Nanobody recognition of a VapC toxin from Spirosoma

A surface that mixes nonpolar and charged groups poses a chemical problem for any binder: it must cover the hydrocarbon without stranding the charges that water would otherwise solvate. The target here, a type II toxin-antitoxin system VapC family toxin from Spirosoma, presents such a surface across helices, loops and strands. The binder is a nanobody. All structures and outcomes described are computed predictions rather than measurements.

The target sequence is: MDYILDTQVFIWHAIGDSRLSRRAKQLIESDAVCWISIASIWEMAIKYKLGNLVFAKPFDELIQEQITLYDYKIYPIELRHTFLLSRLEQHHKDPFDRLIIAQSIVDAIPVVSADSAFDLYPVNRIW

The starting nanobody is: QVQLVESGGGVVQPGRSLRLSCAASGSISSLFLIGWYRQAPGKQRELVASIVIERDKTNYADSVKGRFTISRDNSKNTMYLQMNSLKPEDTAVYYCYALEVYPGTPRGGGSKDYWGQGTQVTVSS

Computed backbone of the complex, before any changes:
Amino acid sequence: MDYILDTQVFIWHAIGDSRLSRRAKQLIESDAVCWISIASIWEMAIKYKLGNLVFAKPFDELIQEQITLYDYKIYPIELRHTFLLSRLEQHHKDPFDRLIIAQSIVDAIPVVSADSAFDLYPVNRIW
Amino acid sequence: QVQLVESGGGVVQPGRSLRLSCAASGSISSLFLIGWYRQAPGKQRELVASIVIERDKTNYADSVKGRFTISRDNSKNTMYLQMNSLKPEDTAVYYCYALEVYPGTPRGGGSKDYWGQGTQVTVSS
């Protein structure tokens, strides 16, 4: 079963933050296929450059280490995701999260997220 | 305009089955996704199952996976939810749902949600 993580879930797992739910942690550390949107990588790169996201090691090293250690797959942005995004109501204010929501809807992939605002869209939210 | 009409709800004992139907009418050619939501008393509405129409891909809530099956009959413009091995926690009002997607403009638009009136499912001994 394939799952896509929102950006915050990836971060909390990577740094061992206790706000990560037990269900999300078990899922990431199972044999499930977990995807990270390239939109999440992009968002983190922005926050890292601005100093709003801090890791114990350089950005590139942390991202590559987490991908290797947990066998994450990178979910590309495709035209069909952007086409749906341009048509969706903007209930959620974060543009990166809206793109992840569009990917989840278009490809029928459940999303792992603590954010109940995702429930305003036809997505299967795991938490 | 799209109209959605549910049927098939009722009262059943745990472990039994029900099949919900949703008939769609109106301008249905631009529907992108169809599915079922449910809302139990005192809880938030949740997505149970959906189909992305053009890709024919299904999605299920974890709580119903393996027990519920969503399907459709395009010749009748009808969607079904087969609910097997029903549990008391499946008790809820079930709503047929559709997402219409059409070309947006710089001024807005591009999608619209449609909801049925709901059908009650009660699982109790």
């Amino acid at each position: 079963m394939d799952y896509i993580l929102d950006t915050q879930v990836f971060i909390w797992h990577a740094i061992g933050d206790s706000r990560l739910s037990r269900r999300a942690k078990q899922l990431i550390e199972s044999d499930a296929v977990c995807w990270i949107s390239i939109a999440s990588i992009w968002e983190m790169a922005i926050k890292y450059k601005l100093g709003n996201l801090v890791f114990a090691k350089p950005f590139d090293e942390l991202i590559q280490e987490q991908i290797t250690l947990y066998d994450y797959k990178i979910y590309p942005i495709e035209l069909r995701h952007t086409f749906l995004l341009s048509r969706l109501e903007q209930h959620h204010k974060d543009p990166f999260d809206r793109l992840i929501i569009a990917q989840s809807i278009v490809d029928a992939i459940p999303v792992v997220s603590a954010d109940s605002a995702f429930d305003l869209y036809p997505v299967n939210r795991i938490w | 305009q799209v109209q959605l009409v549910e049927s098939g709800g009722g009262v059943v004992q745990p472990g039994r089955s029900l099949r919900l139907s949703c008939a769609a009418s109106g301008s249905i050619s631009s529907l992108f996704l169809i599915g079922w939501y449910r809302q139990a008393p005192g809880k938030q509405r949740e997505l149970v199952a959906s189909i992305v129409i053009e890709r024919d891909k299904t999605n299920y809530a974890d709580s119903v996976k393996g027990r519920f099956t969503i399907s459709r009959d395009n010749s009748k413009n009808t969607m079904y939810l087969q609910m097997n091995s029903l549990k008391p926690e499946d008790t809820a009002v079930y709503y047929c749902y559709a997402l219409e997607v059409y070309p947006g403009t710089p001024r807005g638009g591009g999608s619209k949600d449609y909801w049925g009136q709901g059908t009650q499912v009660t699982v109790s001994s």

Residues are numbered sequentially along each chain, without an antibody numbering scheme. Each variant is compared with the baseline, the best design up to that point.

The binder bearing Arg55Lys and Tyr97His is predicted to underperform the baseline by a wide margin. In the baseline, Arg55 of CDR2 forms a salt bridge with the target's Asp107 and lies against its Val106 and Arg80, despite sharing the latter's charge. Tyr97 of CDR3 rests on the target's Pro122. Lysine keeps the charge but lacks the flat guanidinium group, and histidine offers a smaller, more polar ring. Either could matter, but the variant has no reliable pose to examine.

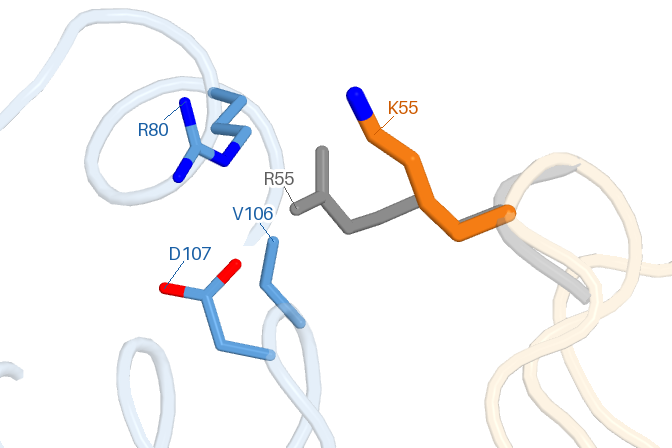
Arg55Lys, overlaid on the baseline pose near target Arg80, Val106 and Asp107, with the old side chain gray, the new one orange and target residues blue. In every panel, a dashed line is a polar contact in that particular model; only those that persist from model to model count as bonds in the text.

Introducing Val52Trp and Arg55Thr greatly decreases predicted affinity. Val52 of CDR2 only grazes the target's Ile105, Val106 and Ala108, but the space beside it may be too small for an indole. Threonine at 55 cannot make the salt bridge to the target's Asp107. The complex is too uncertain to separate these possibilities.

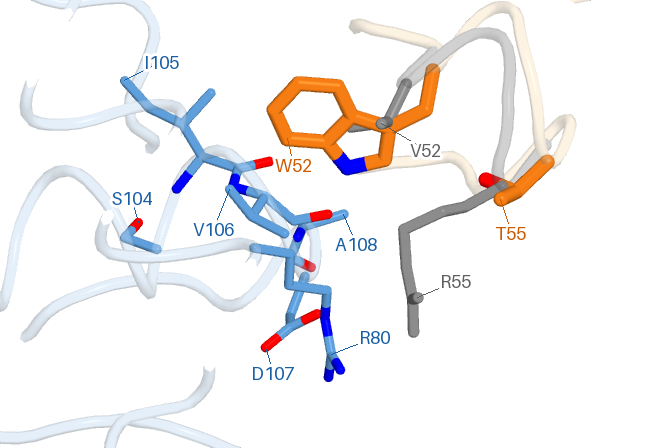
Arg55Thr and Val52Trp, overlaid on the baseline pose near target Arg80, Ile105, Val106, Asp107 and Ala108.

Against the target, the Phe32Leu and Leu99Pro form is predicted to perform far worse than the baseline. Phe32 of CDR1 covers a nonpolar patch formed by the target's Leu84, Ile105 and Val106, while Leu99 of CDR3 brushes its Leu88 and Pro122. No dependable binding geometry emerges. Leucine may cover the patch less fully, and proline, lacking an amide hydrogen, may distort the base of CDR3.

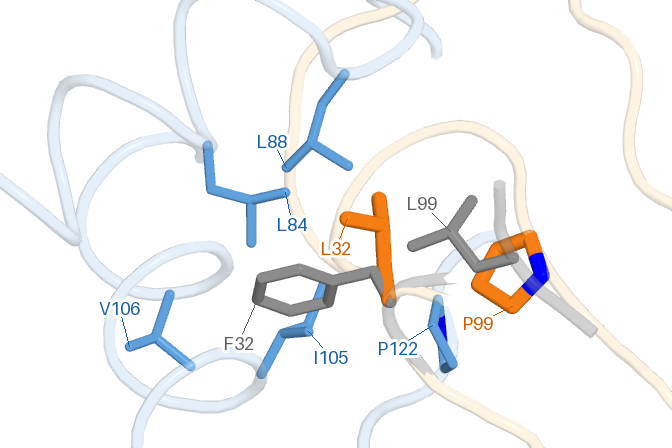
Phe32Leu and Leu99Pro, overlaid on the baseline pose near target Leu84, Leu88, Ile105, Val106 and Pro122.

For this binder, Leu33Tyr with Tyr97Asn is expected to hinder binding severely. Leu33 of CDR1 and Tyr97 both lie against the target's Pro122, whose ring suits nonpolar and aromatic neighbors. The variant cannot be placed with confidence. Plausibly, the added bulk at 33 or the small polar amide at 97 spoils that fit.

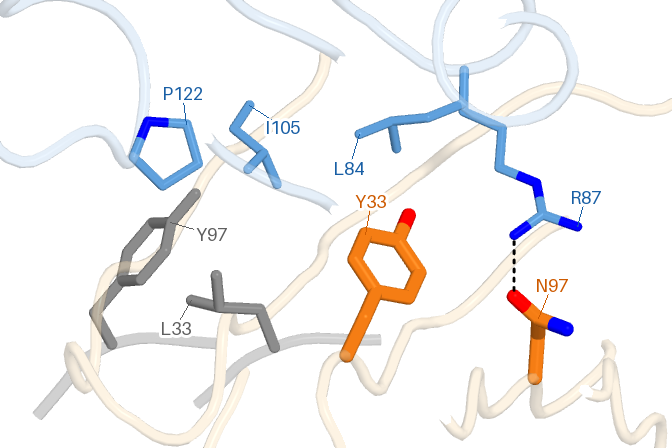
Leu33Tyr and Tyr97Asn, shown with target Leu84, Arg87, Ile105 and Pro122.

The binder bearing Leu33Phe and Arg55Glu falls far below the baseline in predicted binding, and its orientation is unresolved. Glutamate might complement the target's Arg80, but it would face Asp107 with a like charge where arginine made a salt bridge. Phenylalanine may also crowd the target's Pro122. Arg55 remains in the baseline, though none of these paired mutations isolates its contribution.

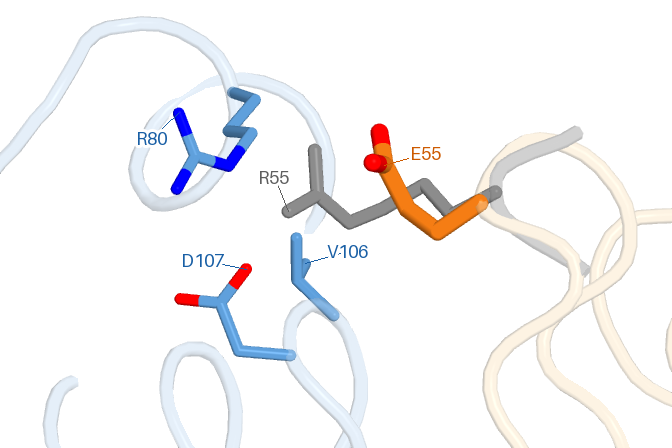
Arg55Glu, overlaid on the baseline pose beside target Arg80, Val106 and Asp107.

Introducing Asn59Tyr and Ser111Glu sharply lowers computed affinity. Asn59 of CDR2 sits against the target's Ala108, and Ser111 of CDR3 hydrogen bonds to the backbone of its Arg87 through both main chain and side chain. With no trustworthy pose, the cause can only be inferred: tyrosine may be too large, or glutamate may be repelled by the target's nearby Glu89.

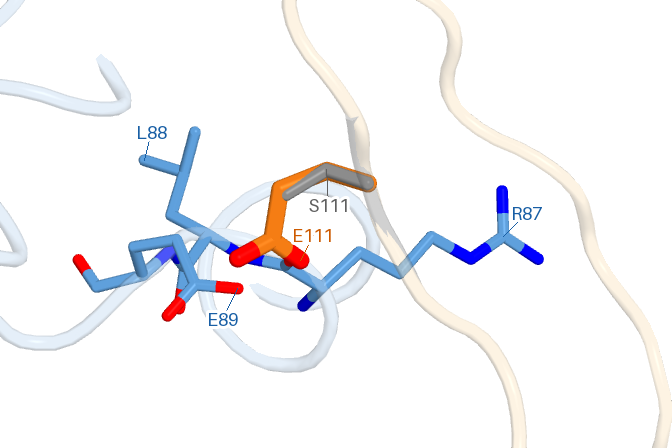
Ser111Glu, overlaid on the baseline pose beside target Arg87, Leu88 and Glu89.

The Phe32Met and Val52Gly form is predicted to perform much worse than the baseline. Both positions face the target's Ile105 and Val106. Methionine replaces a rigid ring with a flexible chain, and glycine removes a side chain altogether. Poorer cover of this nonpolar patch is a reasonable explanation, although the model settles on no clear arrangement.

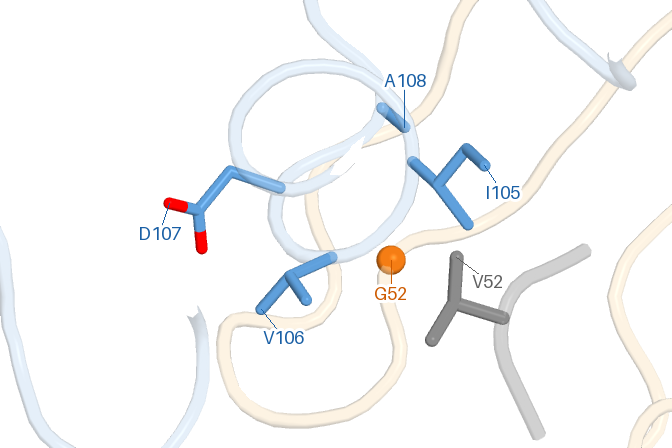
Val52Gly, shown with target Ile105, Val106, Asp107 and Ala108.

Asn59Ser together with Tyr102Leu is predicted to help binding. Ser59 keeps the contact with the target's Ala108 and adds a hydrogen bond to Asn124, suggesting that a short polar side chain fits this spot. In CDR3, Leu102 only skims the target's Arg87, and the backbone hydrogen bond made by Tyr102 is absent from this model. The new bond at 59 may outweigh that loss, but the credit belongs to the pair. Both mutations enter the baseline.

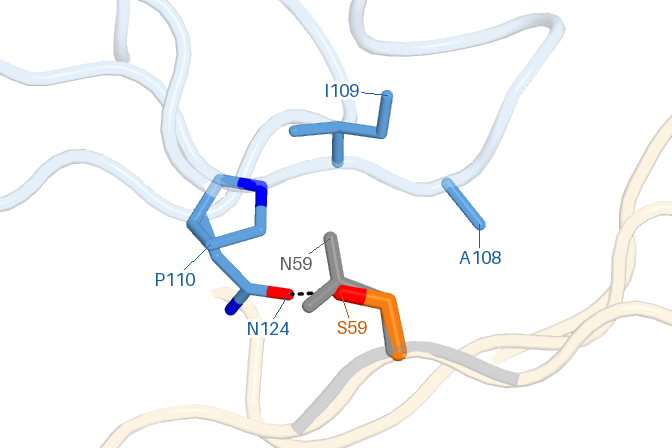
Asn59Ser, shown with target Ala108, Ile109, Pro110 and Asn124.

The binder bearing Pro106Gly and Ser111Val is predicted to underperform this baseline badly, and it finds no convincing pose. The binder's Pro106 makes no lasting target contact, but exchanging it for glycine could loosen CDR3. Valine removes the hydroxyl that Ser111 offers to the backbone of the target's Arg87. The result does not show which change is responsible.

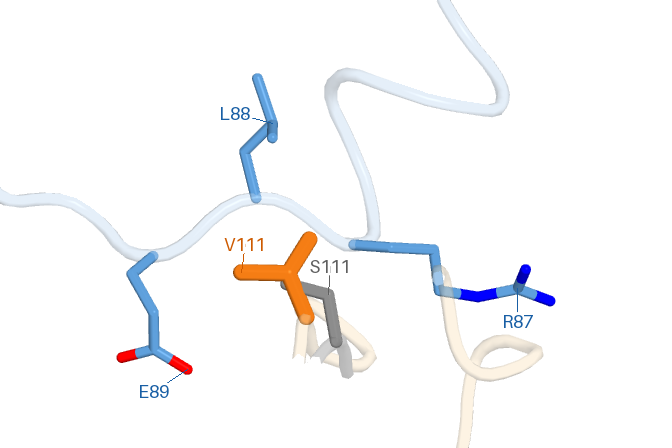
Ser111Val, overlaid on the baseline pose beside target Arg87, Leu88 and Glu89.

Introducing Leu99Phe and Gly104Ala causes a large drop in predicted affinity. In the baseline, these CDR3 residues make only glancing contact with the target, Leu99 with Pro122 and Gly104 with Arg87. Both replacements are larger, and the complex becomes poorly defined. The earlier contacts do not explain why.

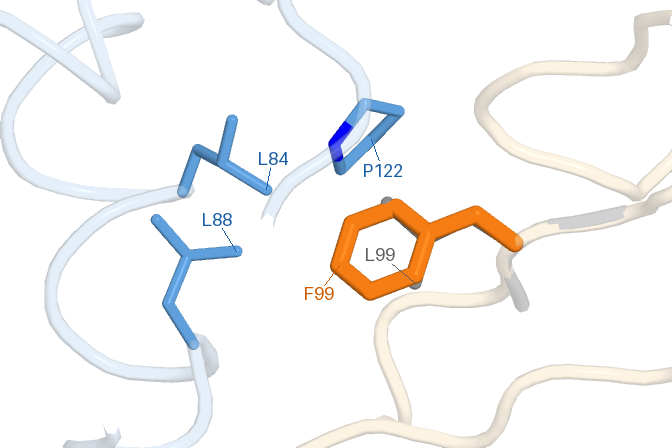
Leu99Phe, overlaid on the baseline pose near target Leu84, Leu88 and Pro122.

Against the target, the Leu99Phe and Asp113His form is expected to perform better than the baseline. Phe99 now lies firmly against the target's Pro122. Asp113 of CDR3 had no persistent partner, whereas His113 hydrogen bonds to the target's Glu89, so a potentially repulsive carboxylate gives way to a donor. Elsewhere, the binder's Phe32 gains contact with target Ile105 and its framework Leu47 with target Asn124, while Ser111 loses its main-chain bond to target Arg87. Phenylalanine at 99 is evidently acceptable in this company. Both mutations are kept.

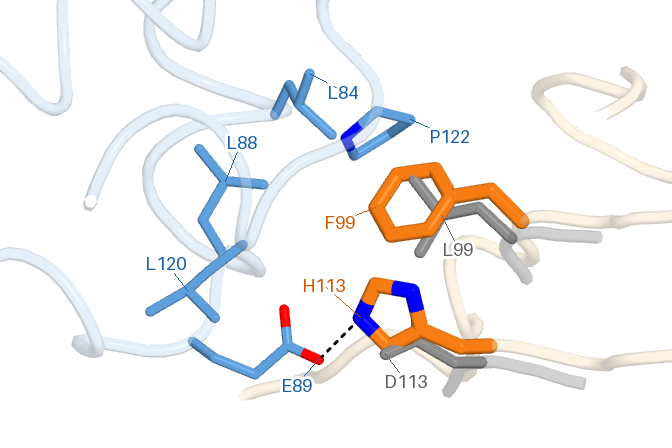
Leu99Phe and Asp113His, shown with target Leu84, Leu88, Glu89, Leu120 and Pro122.

For this binder, Gly104Ala with Ser111Val is predicted to help binding. Ala104 remains at the fringe of the target's Arg87. Val111 gives up serine's hydrogen bond and nestles against the target's Arg87 and Glu89, whose side chains have nonpolar stems. The binder's Lys57 also gains contact with target Ala108 and a hydrogen bond to the backbone of Asp107, while Phe32 loses touch with target Leu84. Both mutations appeared earlier in unfavorable pairs, so their effects seem to depend on context. Perhaps the serine matters less once His113 anchors the loop. This variant becomes the baseline.

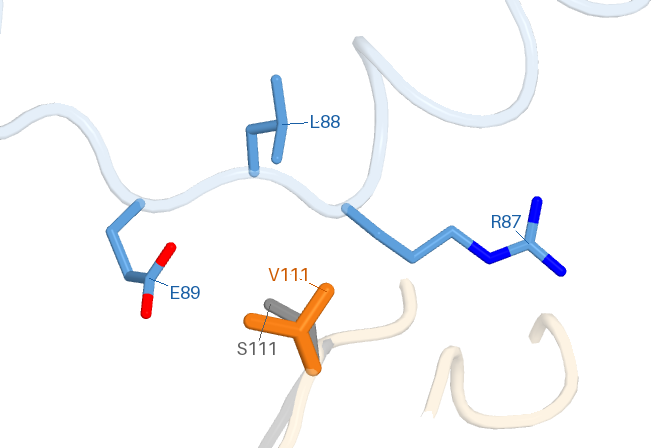
Ser111Val, shown with target Arg87, Leu88 and Glu89.

The binder bearing Leu102Ile and His113Gln ranks far beneath the baseline in predicted binding. Leu102 by now makes a backbone hydrogen bond to the target's Arg87, and isoleucine preserves it. Gln113, however, loses both the hydrogen bond and the close contact that histidine made with the target's Glu89, and Val111 also parts from that residue. The contacts point toward position 113, where the imidazole may supply a geometry that a flexible amide does not, though the change at 102 may contribute.

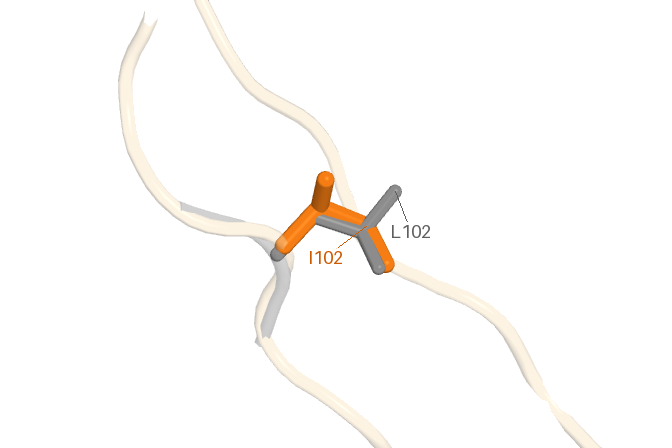
Leu102Ile, with no target residue close enough to be drawn.

Introducing Val101Asp and Gly110Tyr into CDR3 greatly reduces predicted affinity. Val101 rests against the target's Arg87; aspartate keeps that contact, adds a salt bridge to it and reaches Leu84. Tyr110, like glycine, scarcely meets Arg87, and the binder's Leu102 loses its backbone bond to that arginine. A new salt bridge thus does not ensure a gain. Desolvating a carboxylate beside leucine may cost too much, or tyrosine may disturb the loop.

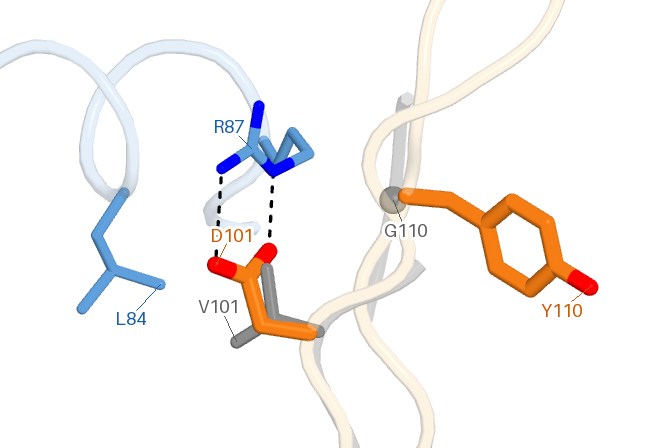
Val101Asp and Gly110Tyr, shown with target Leu84 and Arg87.

The Leu33Phe and Tyr97His form is predicted to perform far worse than the baseline, with no well-defined complex. Both original residues contact the target's Pro122. As in the earlier variants at these positions, extra bulk at 33 or a smaller, more polar group at 97 may upset the fit around the proline.

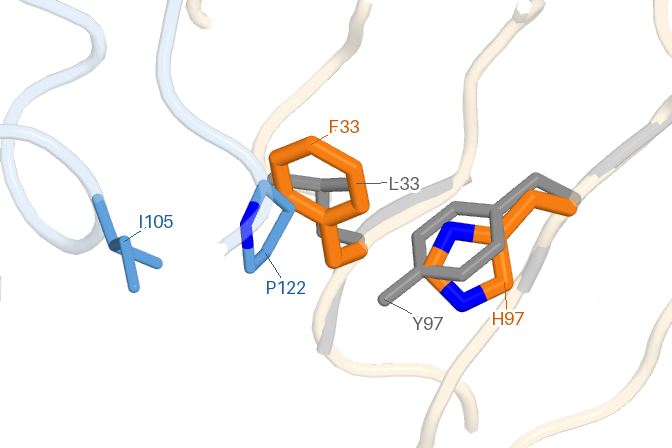
Leu33Phe and Tyr97His, overlaid on the baseline pose near target Ile105 and Pro122.

The best design overall carries Asn59Ser, Leu99Phe, Tyr102Leu, Gly104Ala, Ser111Val and Asp113His. It is predicted to bind far better than the starting nanobody, and its interface is modelled with confidence.

Its sequence is: QVQLVESGGGVVQPGRSLRLSCAASGSISSLFLIGWYRQAPGKQRELVASIVIERDKTSYADSVKGRFTISRDNSKNTMYLQMNSLKPEDTAVYYCYAFEVLPATPRGGGVKHYWGQGTQVTVSS

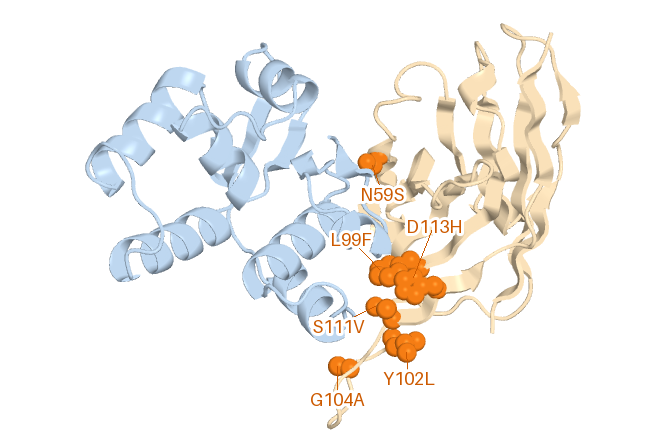
The final complex, with the target pale blue, the binder pale orange and side chains that differ from the start as orange spheres.

The predictions favor a binder with a nonpolar center. Leu33, Leu47, Tyr97 and Phe99 gather around the target's Pro122, with Phe99 also reaching Leu84, while Phe32 covers the target's Ile105 and Val106. Around this center they favor matched polar groups: Arg55 and Lys57 for the target's Asp107, a small hydroxyl at 59 for its Asn124, and histidine at 113 for its Glu89. In the framework, Asp62 pairs with target Arg23, and the backbones of Leu47 and Tyr60 bond to target Asn124. The target's Arg87 is best served by compact nonpolar side chains at binder positions 101 and 111 and a backbone hydrogen bond from 102.

The predictions disfavor variants that replace the binder's Phe32, Arg55, Tyr97 or His113, put aromatic bulk at 33, 52, 59 or 110, remove the side chain at 52, place acids at 101 or 111, or add proline at 99 or remove it at 106. Because every mutation is tested with a partner, these cautions apply to combinations, and a side chain that fares poorly in one setting may be favored in another.